# Redesigning a helical minibinder against SpoVG

The target, putative septation protein SpoVG: MTITDVRIRVVKNTEGELKLKAYADVTFDDCFVVHGLKIIEGQNGLFIAMPSKKIGNGEFKDIVHPIQPEFRNHITEVILKKYEEEKNKD

The starting binder, 90 residues long: NRLERAINGMRSYLRSYFSGRERRRLERALRRLVRAIRRGASRREAFSLLRSLKRLAKRAAAEKSEEIHYEARHLAYQLRIAILEYLANQ

Backbone model:
Amino acid sequence: MTITDVRIRVVKNTEGELKLKAYADVTFDDCFVVHGLKIIEGQNGLFIAMPSKKIGNGEFKDIVHPIQPEFRNHITEVILKKYEEEKNKD
Amino acid sequence: NRLERAINGMRSYLRSYFSGRERRRLERALRRLVRAIRRGASRREAFSLLRSLKRLAKRAAAEKSEEIHYEARHLAYQLRIAILEYLANQ
């Protein structure tokens, strides 16, 4: 399974959303797209939140996620690289 | 190493977003996990303690923000992977 496109939407309005930096959409094998990954500034740097649904009491559950840790790391690396490129366009 | 980085990442997160009795409870749960791993606890015991820490952190984070909640889940995942790697090399 290969990542064939990544699109980043940098969050421009940061008033009230200090930690959310961007959204990402990822296309796999030119045939399947996942929308709405979030790039979040955590205490220890940037991380990626998978698409999720609210399940009550302010908790969330992933509706799409990598199974293998290696593939999760790969997705993360690809997204964060693209984010840094898009953030630095100026 | 990866395990130490994951532990330190969780500790920093707890210190940054929680205070008082809530922080002390969370830090105690992390200490129990760390002590068990250092004593050579089984995978079953380590993951039981991680599940407890994760549950407490997610509940506490739910009162803060979605991003703080996502971070709790991310850090628990990082700990899980680091523990698996550590125990596989014993």
């Amino acid at each position: 399974m290969t990542i064939t496109d990544v699109r980043i939407r940098v969050v421009k309005n940061t008033e009230g959303e200090l930690k959310l930096k961007a959204y990402a959409d990822v296309t796999f094998d030119d045939c399947f797209v996942v929308h709405g990954l979030k790039i979040i500034e955590g205490q220890n740097g940037l991380f990626i939140a998978m698409p999720s649904k609210k399940i009550g009491n302010g908790e969330f559950k992933d509706i799409v996620h990598p199974i293998q840790p290696e593939f999760r790391n790969h997705i993360t690396e690809v997204i964060l690289k693209k984010y840094e490129e898009e953030k630095n366009k100026d | 190493n990866r395990l130490e980085r994951a532990i330190n990442g969780m500790r920093s997160y707890l210190r940054s977003y929680f205070s008082g009795r809530e922080r002390r409870r969370l830090e105690r749960a992390l200490r129990r996990l760390v002590r068990a791993i250092r004593r050579g606890a089984s995978r079953r015991e380590a993951f039981s303690l991680l599940r407890s820490l994760k549950r407490l952190a997610k509940r506490a984070a739910a009162e803060k923000s979605e991003e703080i909640h996502y971070e709790a889940r991310h850090l628990a995942y990082q700990l899980r992977i680091a523990i698996l790697e550590y125990l596989a090399n014993q």

The binder's fourth helix lay across SpoVG strands carrying hydrophobic Ile40, Phe47, Ala49 and Phe60 alongside charged Lys38 and Asp62, and reached Pro69 and Arg72 on a target helix. Binder helix 1 met the target loops bearing Lys19, Gln43 and Asn44. All structures and binding effects here were computed, not measured.

## 1. Glu67→Leu and Leu75→Glu

In binder helix 4, Glu67 rested against the target's Lys19 and Ile40, while Leu75 grazed its Asn44. The mutant was predicted to be beneficial and became the current lead. Leu67 added contacts with target Glu17 and Leu20, and Glu75 hydrogen-bonded to Asn44. Either the extra nonpolar packing or the new bond could have helped.

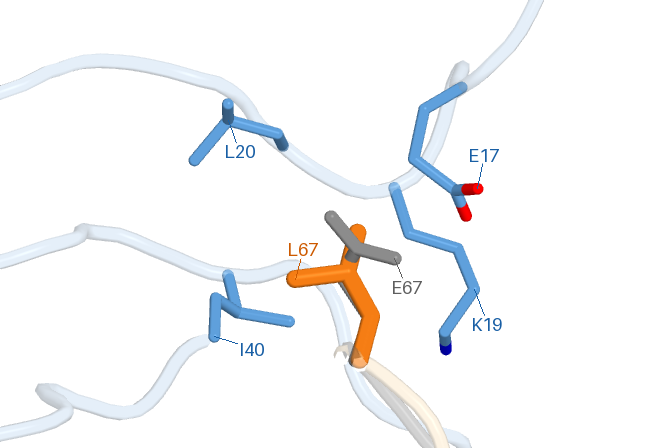
Glu67→Leu, with the old side chain gray, the new one orange, and target Glu17, Lys19, Leu20 and Ile40 blue. The close-ups each come from a single predicted structure, whose polar contacts are dashed; the discussion ignores those that don't recur across predictions.

## 2. Arg73→Gln and Tyr77→Phe

Binder Arg73 formed a salt bridge with target Asp62, and Tyr77 leaned on target Arg72. These swaps were predicted to be neutral and were dropped. Gln73 held Asp62 through a hydrogen bond, while Phe77 also reached target Pro69, perhaps offsetting the lost charge pair.

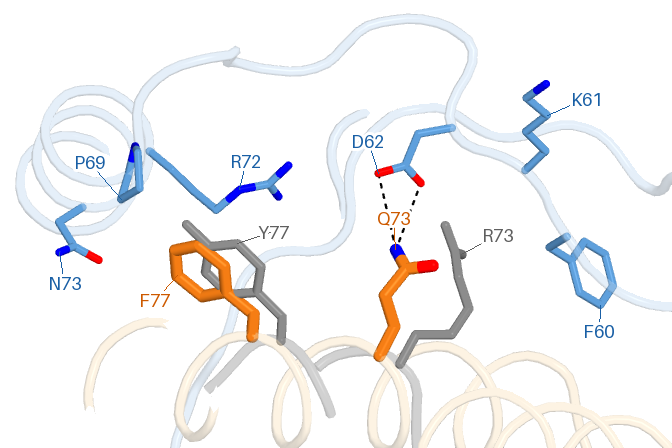
Arg73→Gln and Tyr77→Phe with target Phe60, Lys61, Asp62, Pro69, Arg72 and Asn73.

## 3. Tyr70→Met and Ile81→Met

Binder Tyr70 sat centrally, touching the target's Lys38, Ile40, Phe47, Ala49 and Phe60 and hydrogen-bonding to its Ser52. Ile81 touched target Pro69. A predicted loss left the lead unchanged. Met81 kept its partner, but Met70 gave up Phe47, Phe60 and Ser52, so poorer coverage of the strands was a plausible cause.

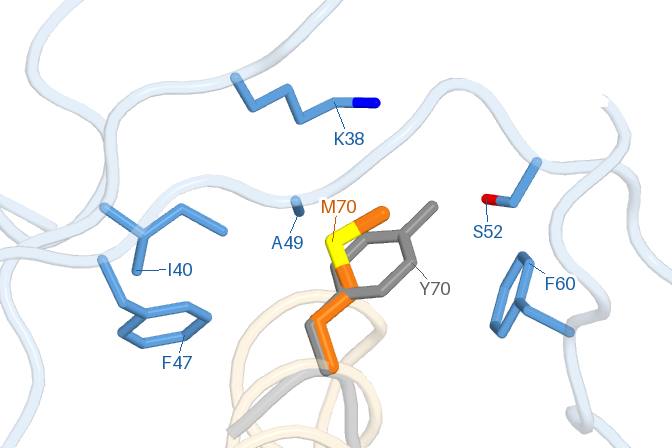
Tyr70→Met with target Lys38, Ile40, Phe47, Ala49, Ser52 and Phe60.

## 4. Ser16→Gly and Arg73→Lys

Ser16, in binder helix 1, hydrogen-bonded to target Gln43, while Arg73 paired with target Asp62. Predicted to stabilize the complex, this mutant took the lead. Lys73 kept the salt bridge and added a hydrogen bond to the target's Phe60 backbone. That seemed the likelier benefit, since Gly16 hardly reached Gln43, though neither swap was tried alone.

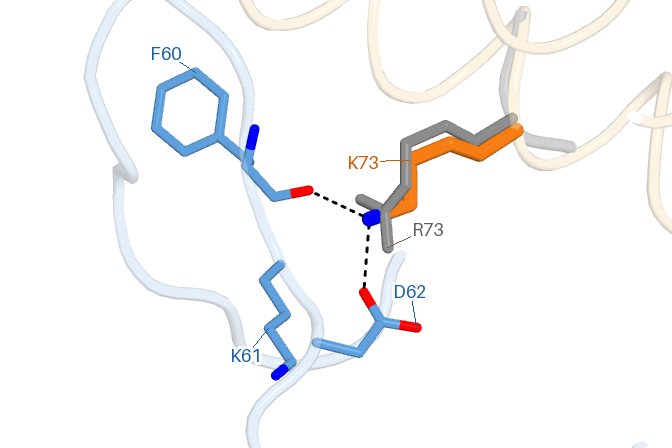
Arg73→Lys beside target Phe60, Lys61 and Asp62.

## 5. Leu67→Asp and His74→Tyr

Binder Leu67 nestled against the target's Lys19, Leu20 and Ile40, and His74 against its Phe47. The pair was predicted to be strongly deleterious and was discarded. Asp67 lost Leu20, while Tyr74 stayed on Phe47. Reduced packing or a poorly accommodated tyrosine may have contributed, but the contacts did not explain so large a drop.

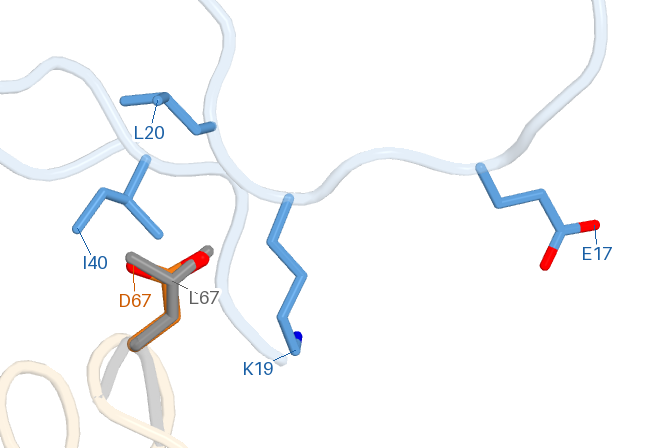
Leu67→Asp with target Glu17, Lys19, Leu20 and Ile40.

## 6. Ala62→Leu and Leu67→Lys

Ala62, in binder helix 3, touched target Gly58, and Leu67 covered target Lys19, Leu20 and Ile40. The predicted loss was large, so the lead stood. Leu62 added target Glu59 and Lys67 paired with target Glu17, but binder Glu71 lost its salt bridge to Lys19. A positive charge beside Lys19, or bulk at position 62, may have been costly.

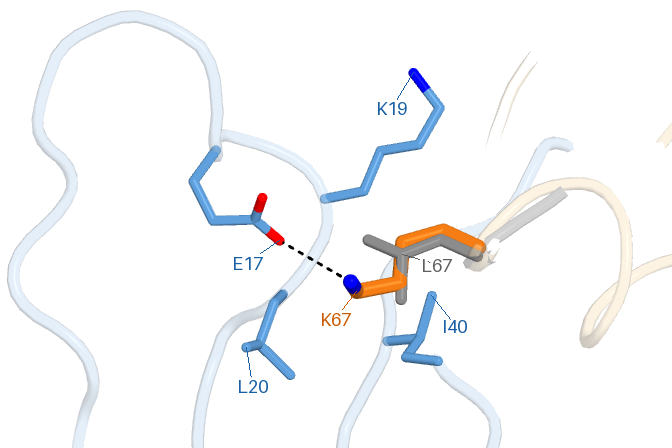
Leu67→Lys with target Glu17, Lys19, Leu20 and Ile40.

## 7. His69→Leu and His74→Ile

Binder His69 lay against target Glu59 and Phe60, hydrogen-bonding to the latter's backbone, and His74 touched target Phe47. The mutant was predicted to destabilize the complex severely and was set aside. Ile74 retained Phe47, but Leu69 made little contact and could not supply that hydrogen bond. Binder Leu67 and Tyr70 also lost target Leu20 and Lys38, respectively, suggesting a wider disturbance.

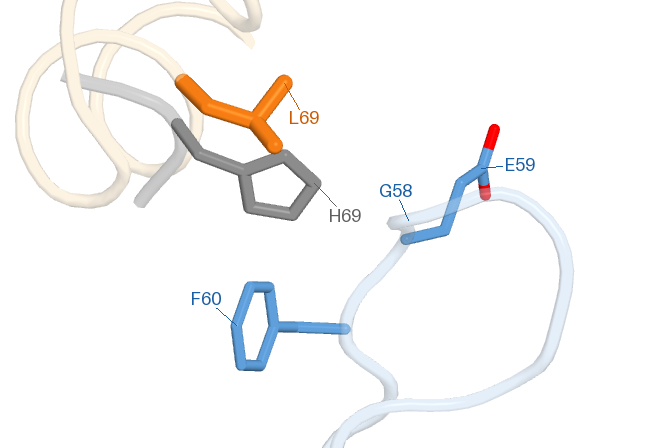
His69→Leu beside target Gly58, Glu59 and Phe60.

## 8. Tyr17→Gln and Glu71→Tyr

Both binder residues held target Lys19, Tyr17 by a hydrogen bond and Glu71 by a salt bridge. Glu71 also met the target's Gly42, Phe47 and Gln43 backbone. The swaps were predicted to be deleterious and were not kept. Gln17 bonded to Gln43 and Tyr71 reached target Leu18, probably too little compensation for releasing Lys19. Binder Tyr70 also lost Phe47, and Glu75 its bond to target Asn44.

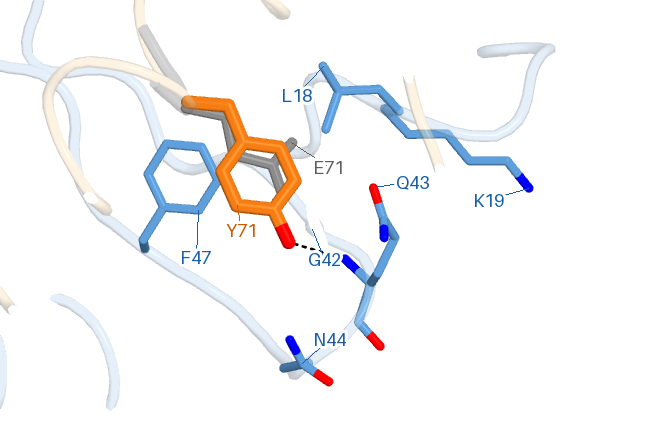
Glu71→Tyr with target Leu18, Lys19, Gly42, Gln43, Asn44 and Phe47.

## 9. Lys58→Ala and His74→Asn

Lys58, in binder helix 3, only brushed target Glu59, while His74 rested on target Phe47. The prediction was neutral, and the lead held. Both replacements kept similar contacts, suggesting that position 74 did not require a ring.

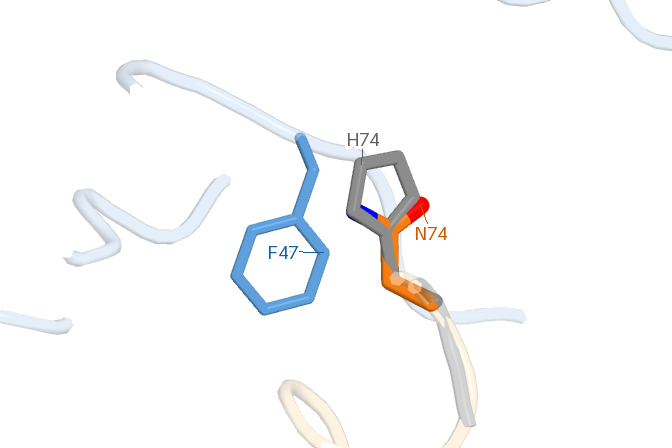
His74→Asn against target Phe47.

## 10. Glu66→Trp and His74→Ile

Binder Glu66 and His74 touched target Phe60 and Phe47, respectively. A large predicted loss ruled this mutant out. Trp66 spread onto target Lys38 and Ala49, while binder Tyr70 left target Lys38 and Ile40 for Met50 and Asp62. Tryptophan may have crowded its neighbor, but mutant 7 showed a similar rearrangement, casting suspicion on their shared, β-branched Ile74.

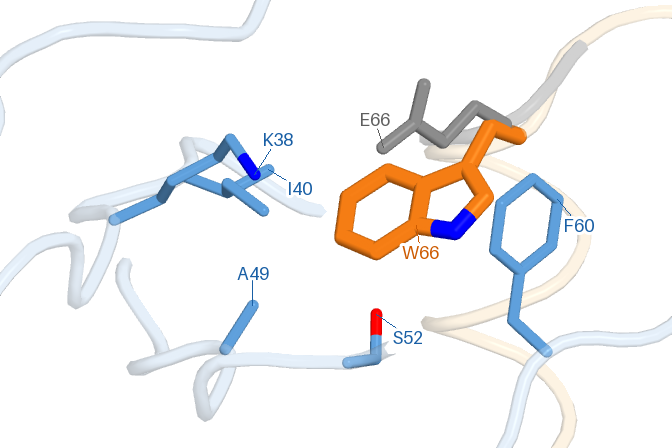
Glu66→Trp with target Lys38, Ile40, Ala49, Ser52 and Phe60.

## 11. Ser12→Val and Tyr13→Leu

In binder helix 1, both residues skimmed target Gln43, and Ser12 also grazed Asn44. The swaps were predicted to be neutral and were left behind. Val12 settled against Asn44 while Leu13 stayed peripheral, so this edge apparently contributed little.

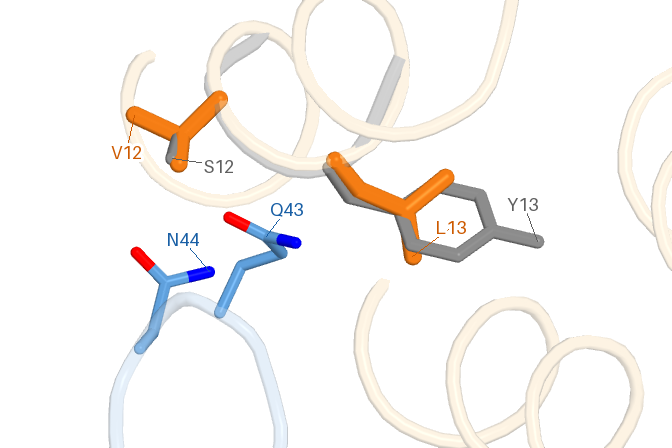
Ser12→Val and Tyr13→Leu near target Gln43 and Asn44.

## 12. Leu67→Asp and Tyr70→Glu

Binder Leu67 touched target Lys19, Leu20 and Ile40, and Tyr70 spanned the hydrophobic strand surface. Predicted binding barely moved, so the lead remained. Glu70 kept target Phe47, Ala49 and Ser52 but approached the like-charged Asp62. Binder Asp67 and Glu66 both gained salt bridges to target Lys38, which may have balanced that repulsion and the lost packing.

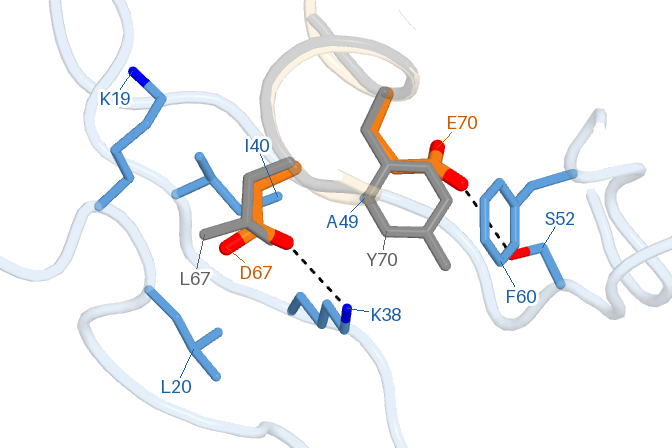
Leu67→Asp and Tyr70→Glu with target Lys19, Leu20, Lys38, Ile40, Ala49, Ser52 and Phe60.

## 13. Leu67→Glu and Tyr70→Phe

Binder Leu67 lay on target Lys19, Leu20 and Ile40, while Tyr70 hydrogen-bonded to target Ser52. Neither gain nor loss was predicted, and neither swap was retained. Both replacements preserved the packing, although the Ser52 bond and binder Glu71's bridge to Lys19 disappeared. The tyrosine hydroxyl thus looked dispensable.

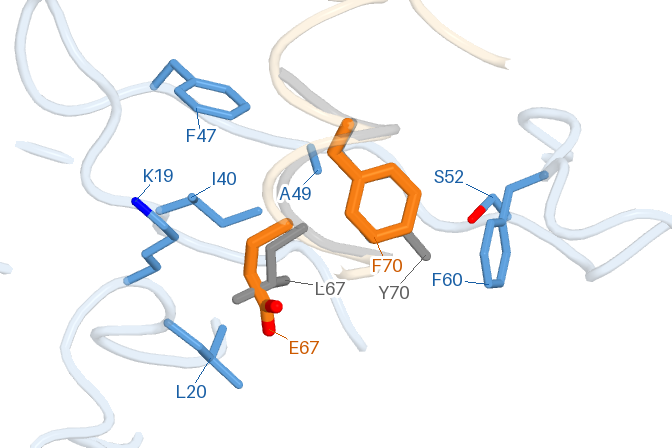
Leu67→Glu and Tyr70→Phe with target Lys19, Leu20, Ile40, Phe47, Ala49, Ser52 and Phe60.

## 14. Leu67→Tyr and Tyr77→Gln

Binder Leu67 occupied the patch around target Leu20, and Tyr77 touched target Arg72. This mutant was predicted to be neutral, leaving the lead in place. Each new side chain kept its predecessor's partners, suggesting some latitude in size and polarity at both positions.

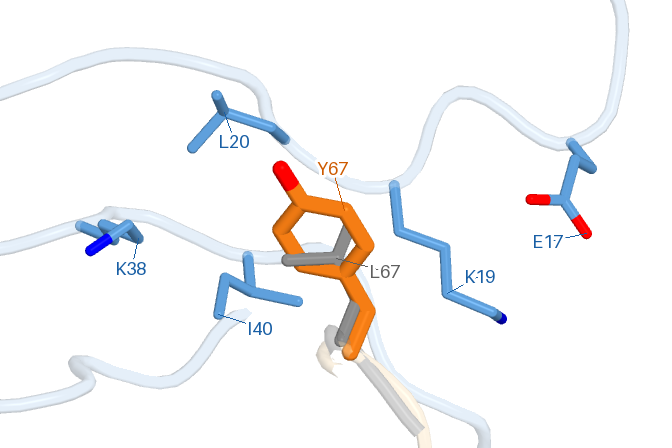
Leu67→Tyr with target Glu17, Lys19, Leu20, Lys38 and Ile40.

## 15. Glu66→Ile and His74→Phe

Binder Glu66 sat against target Phe60, and His74 against target Phe47. With no clear predicted change, the lead stayed. Ile66 and Phe74 touched the same rings, so extra hydrophobicity apparently bought nothing here.

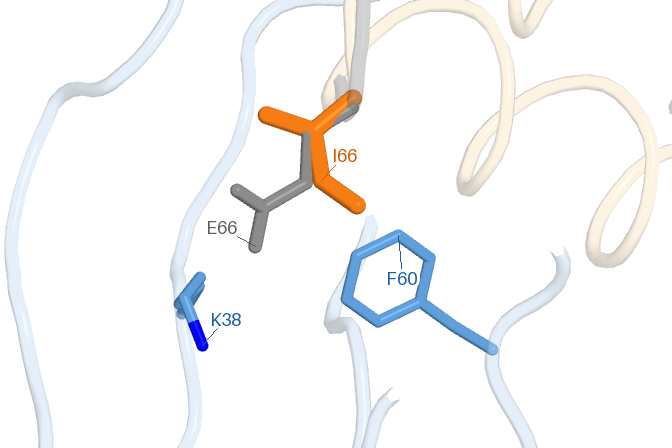
Glu66→Ile beside target Lys38 and Phe60.

## 16. Tyr70→His and Ile81→Glu

Binder Tyr70 covered the central strands around target Phe47, and Ile81 met target Pro69. The result was a predicted gain and a new lead. The smaller His70 kept target Ile40, Phe47 and Ala49, and Glu81 stayed on Pro69. Binder Glu66 gained a salt bridge to target Lys38, while binder Lys58 and Ala62 settled against target Glu59. These adjustments may have helped, but the swaps' contributions could not be separated.

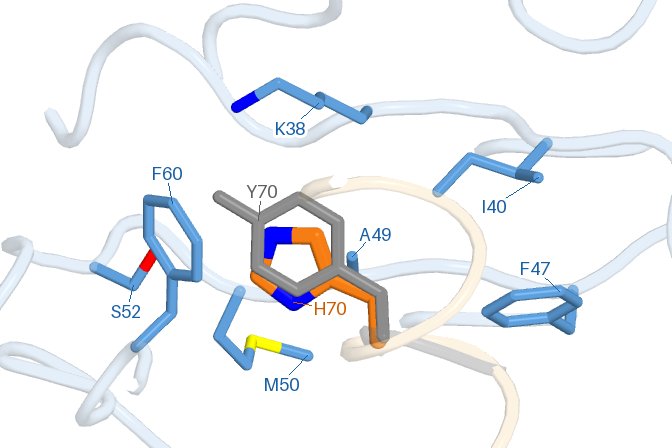
Tyr70→His with target Lys38, Ile40, Phe47, Ala49, Met50, Ser52 and Phe60.

## The final design and what SpoVG favored

Mutant 16 was the best overall: NRLERAINGMRSYLRGYFSGRERRRLERALRRLVRAIRRGASRREAFSLLRSLKRLAKRAAAEKSELIHHEAKHEAYQLREAILEYLANQ

It carried Ser16→Gly, Glu67→Leu, Tyr70→His, Arg73→Lys, Leu75→Glu and Ile81→Glu, giving a large predicted gain over the start and a confidently modelled interface.

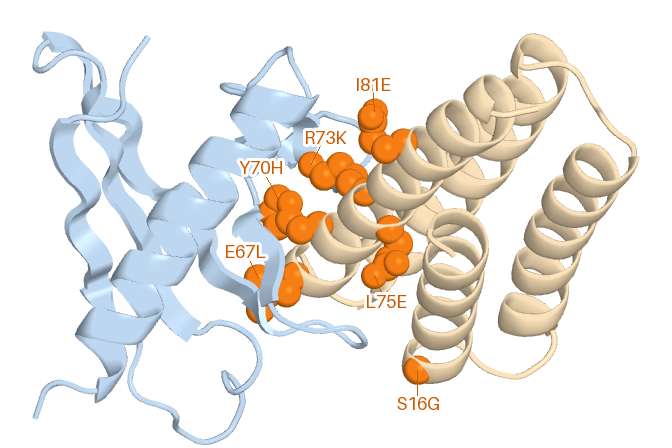
The final complex, with the target pale blue, the binder pale orange and side chains changed from the start as orange spheres.

The predictions favored an interface carried by binder helix 4, though paired swaps left each position's role an inference. Position 70 seemed to need a side chain reaching target Phe47, as histidine, tyrosine, phenylalanine and glutamate did in tolerated designs and methionine did not. At 67, leucine suited the target's Leu20 and Ile40, with tyrosine and glutamate also tolerated.

Around that center, the predictions favored matched polar groups: binder His69 and Lys73 for the target's Phe60 backbone, Lys73 for its Asp62, Glu66 for its Lys38, Tyr17 and Glu71 for its Lys19, and Glu75 for its Asn44. Binder position 74 accepted histidine, asparagine or phenylalanine, while 12, 13 and 77 looked permissive.

The binder residues to avoid were those seen only in large predicted losses: Leu62, Trp66, Lys67, Leu69, Tyr74 and especially Ile74.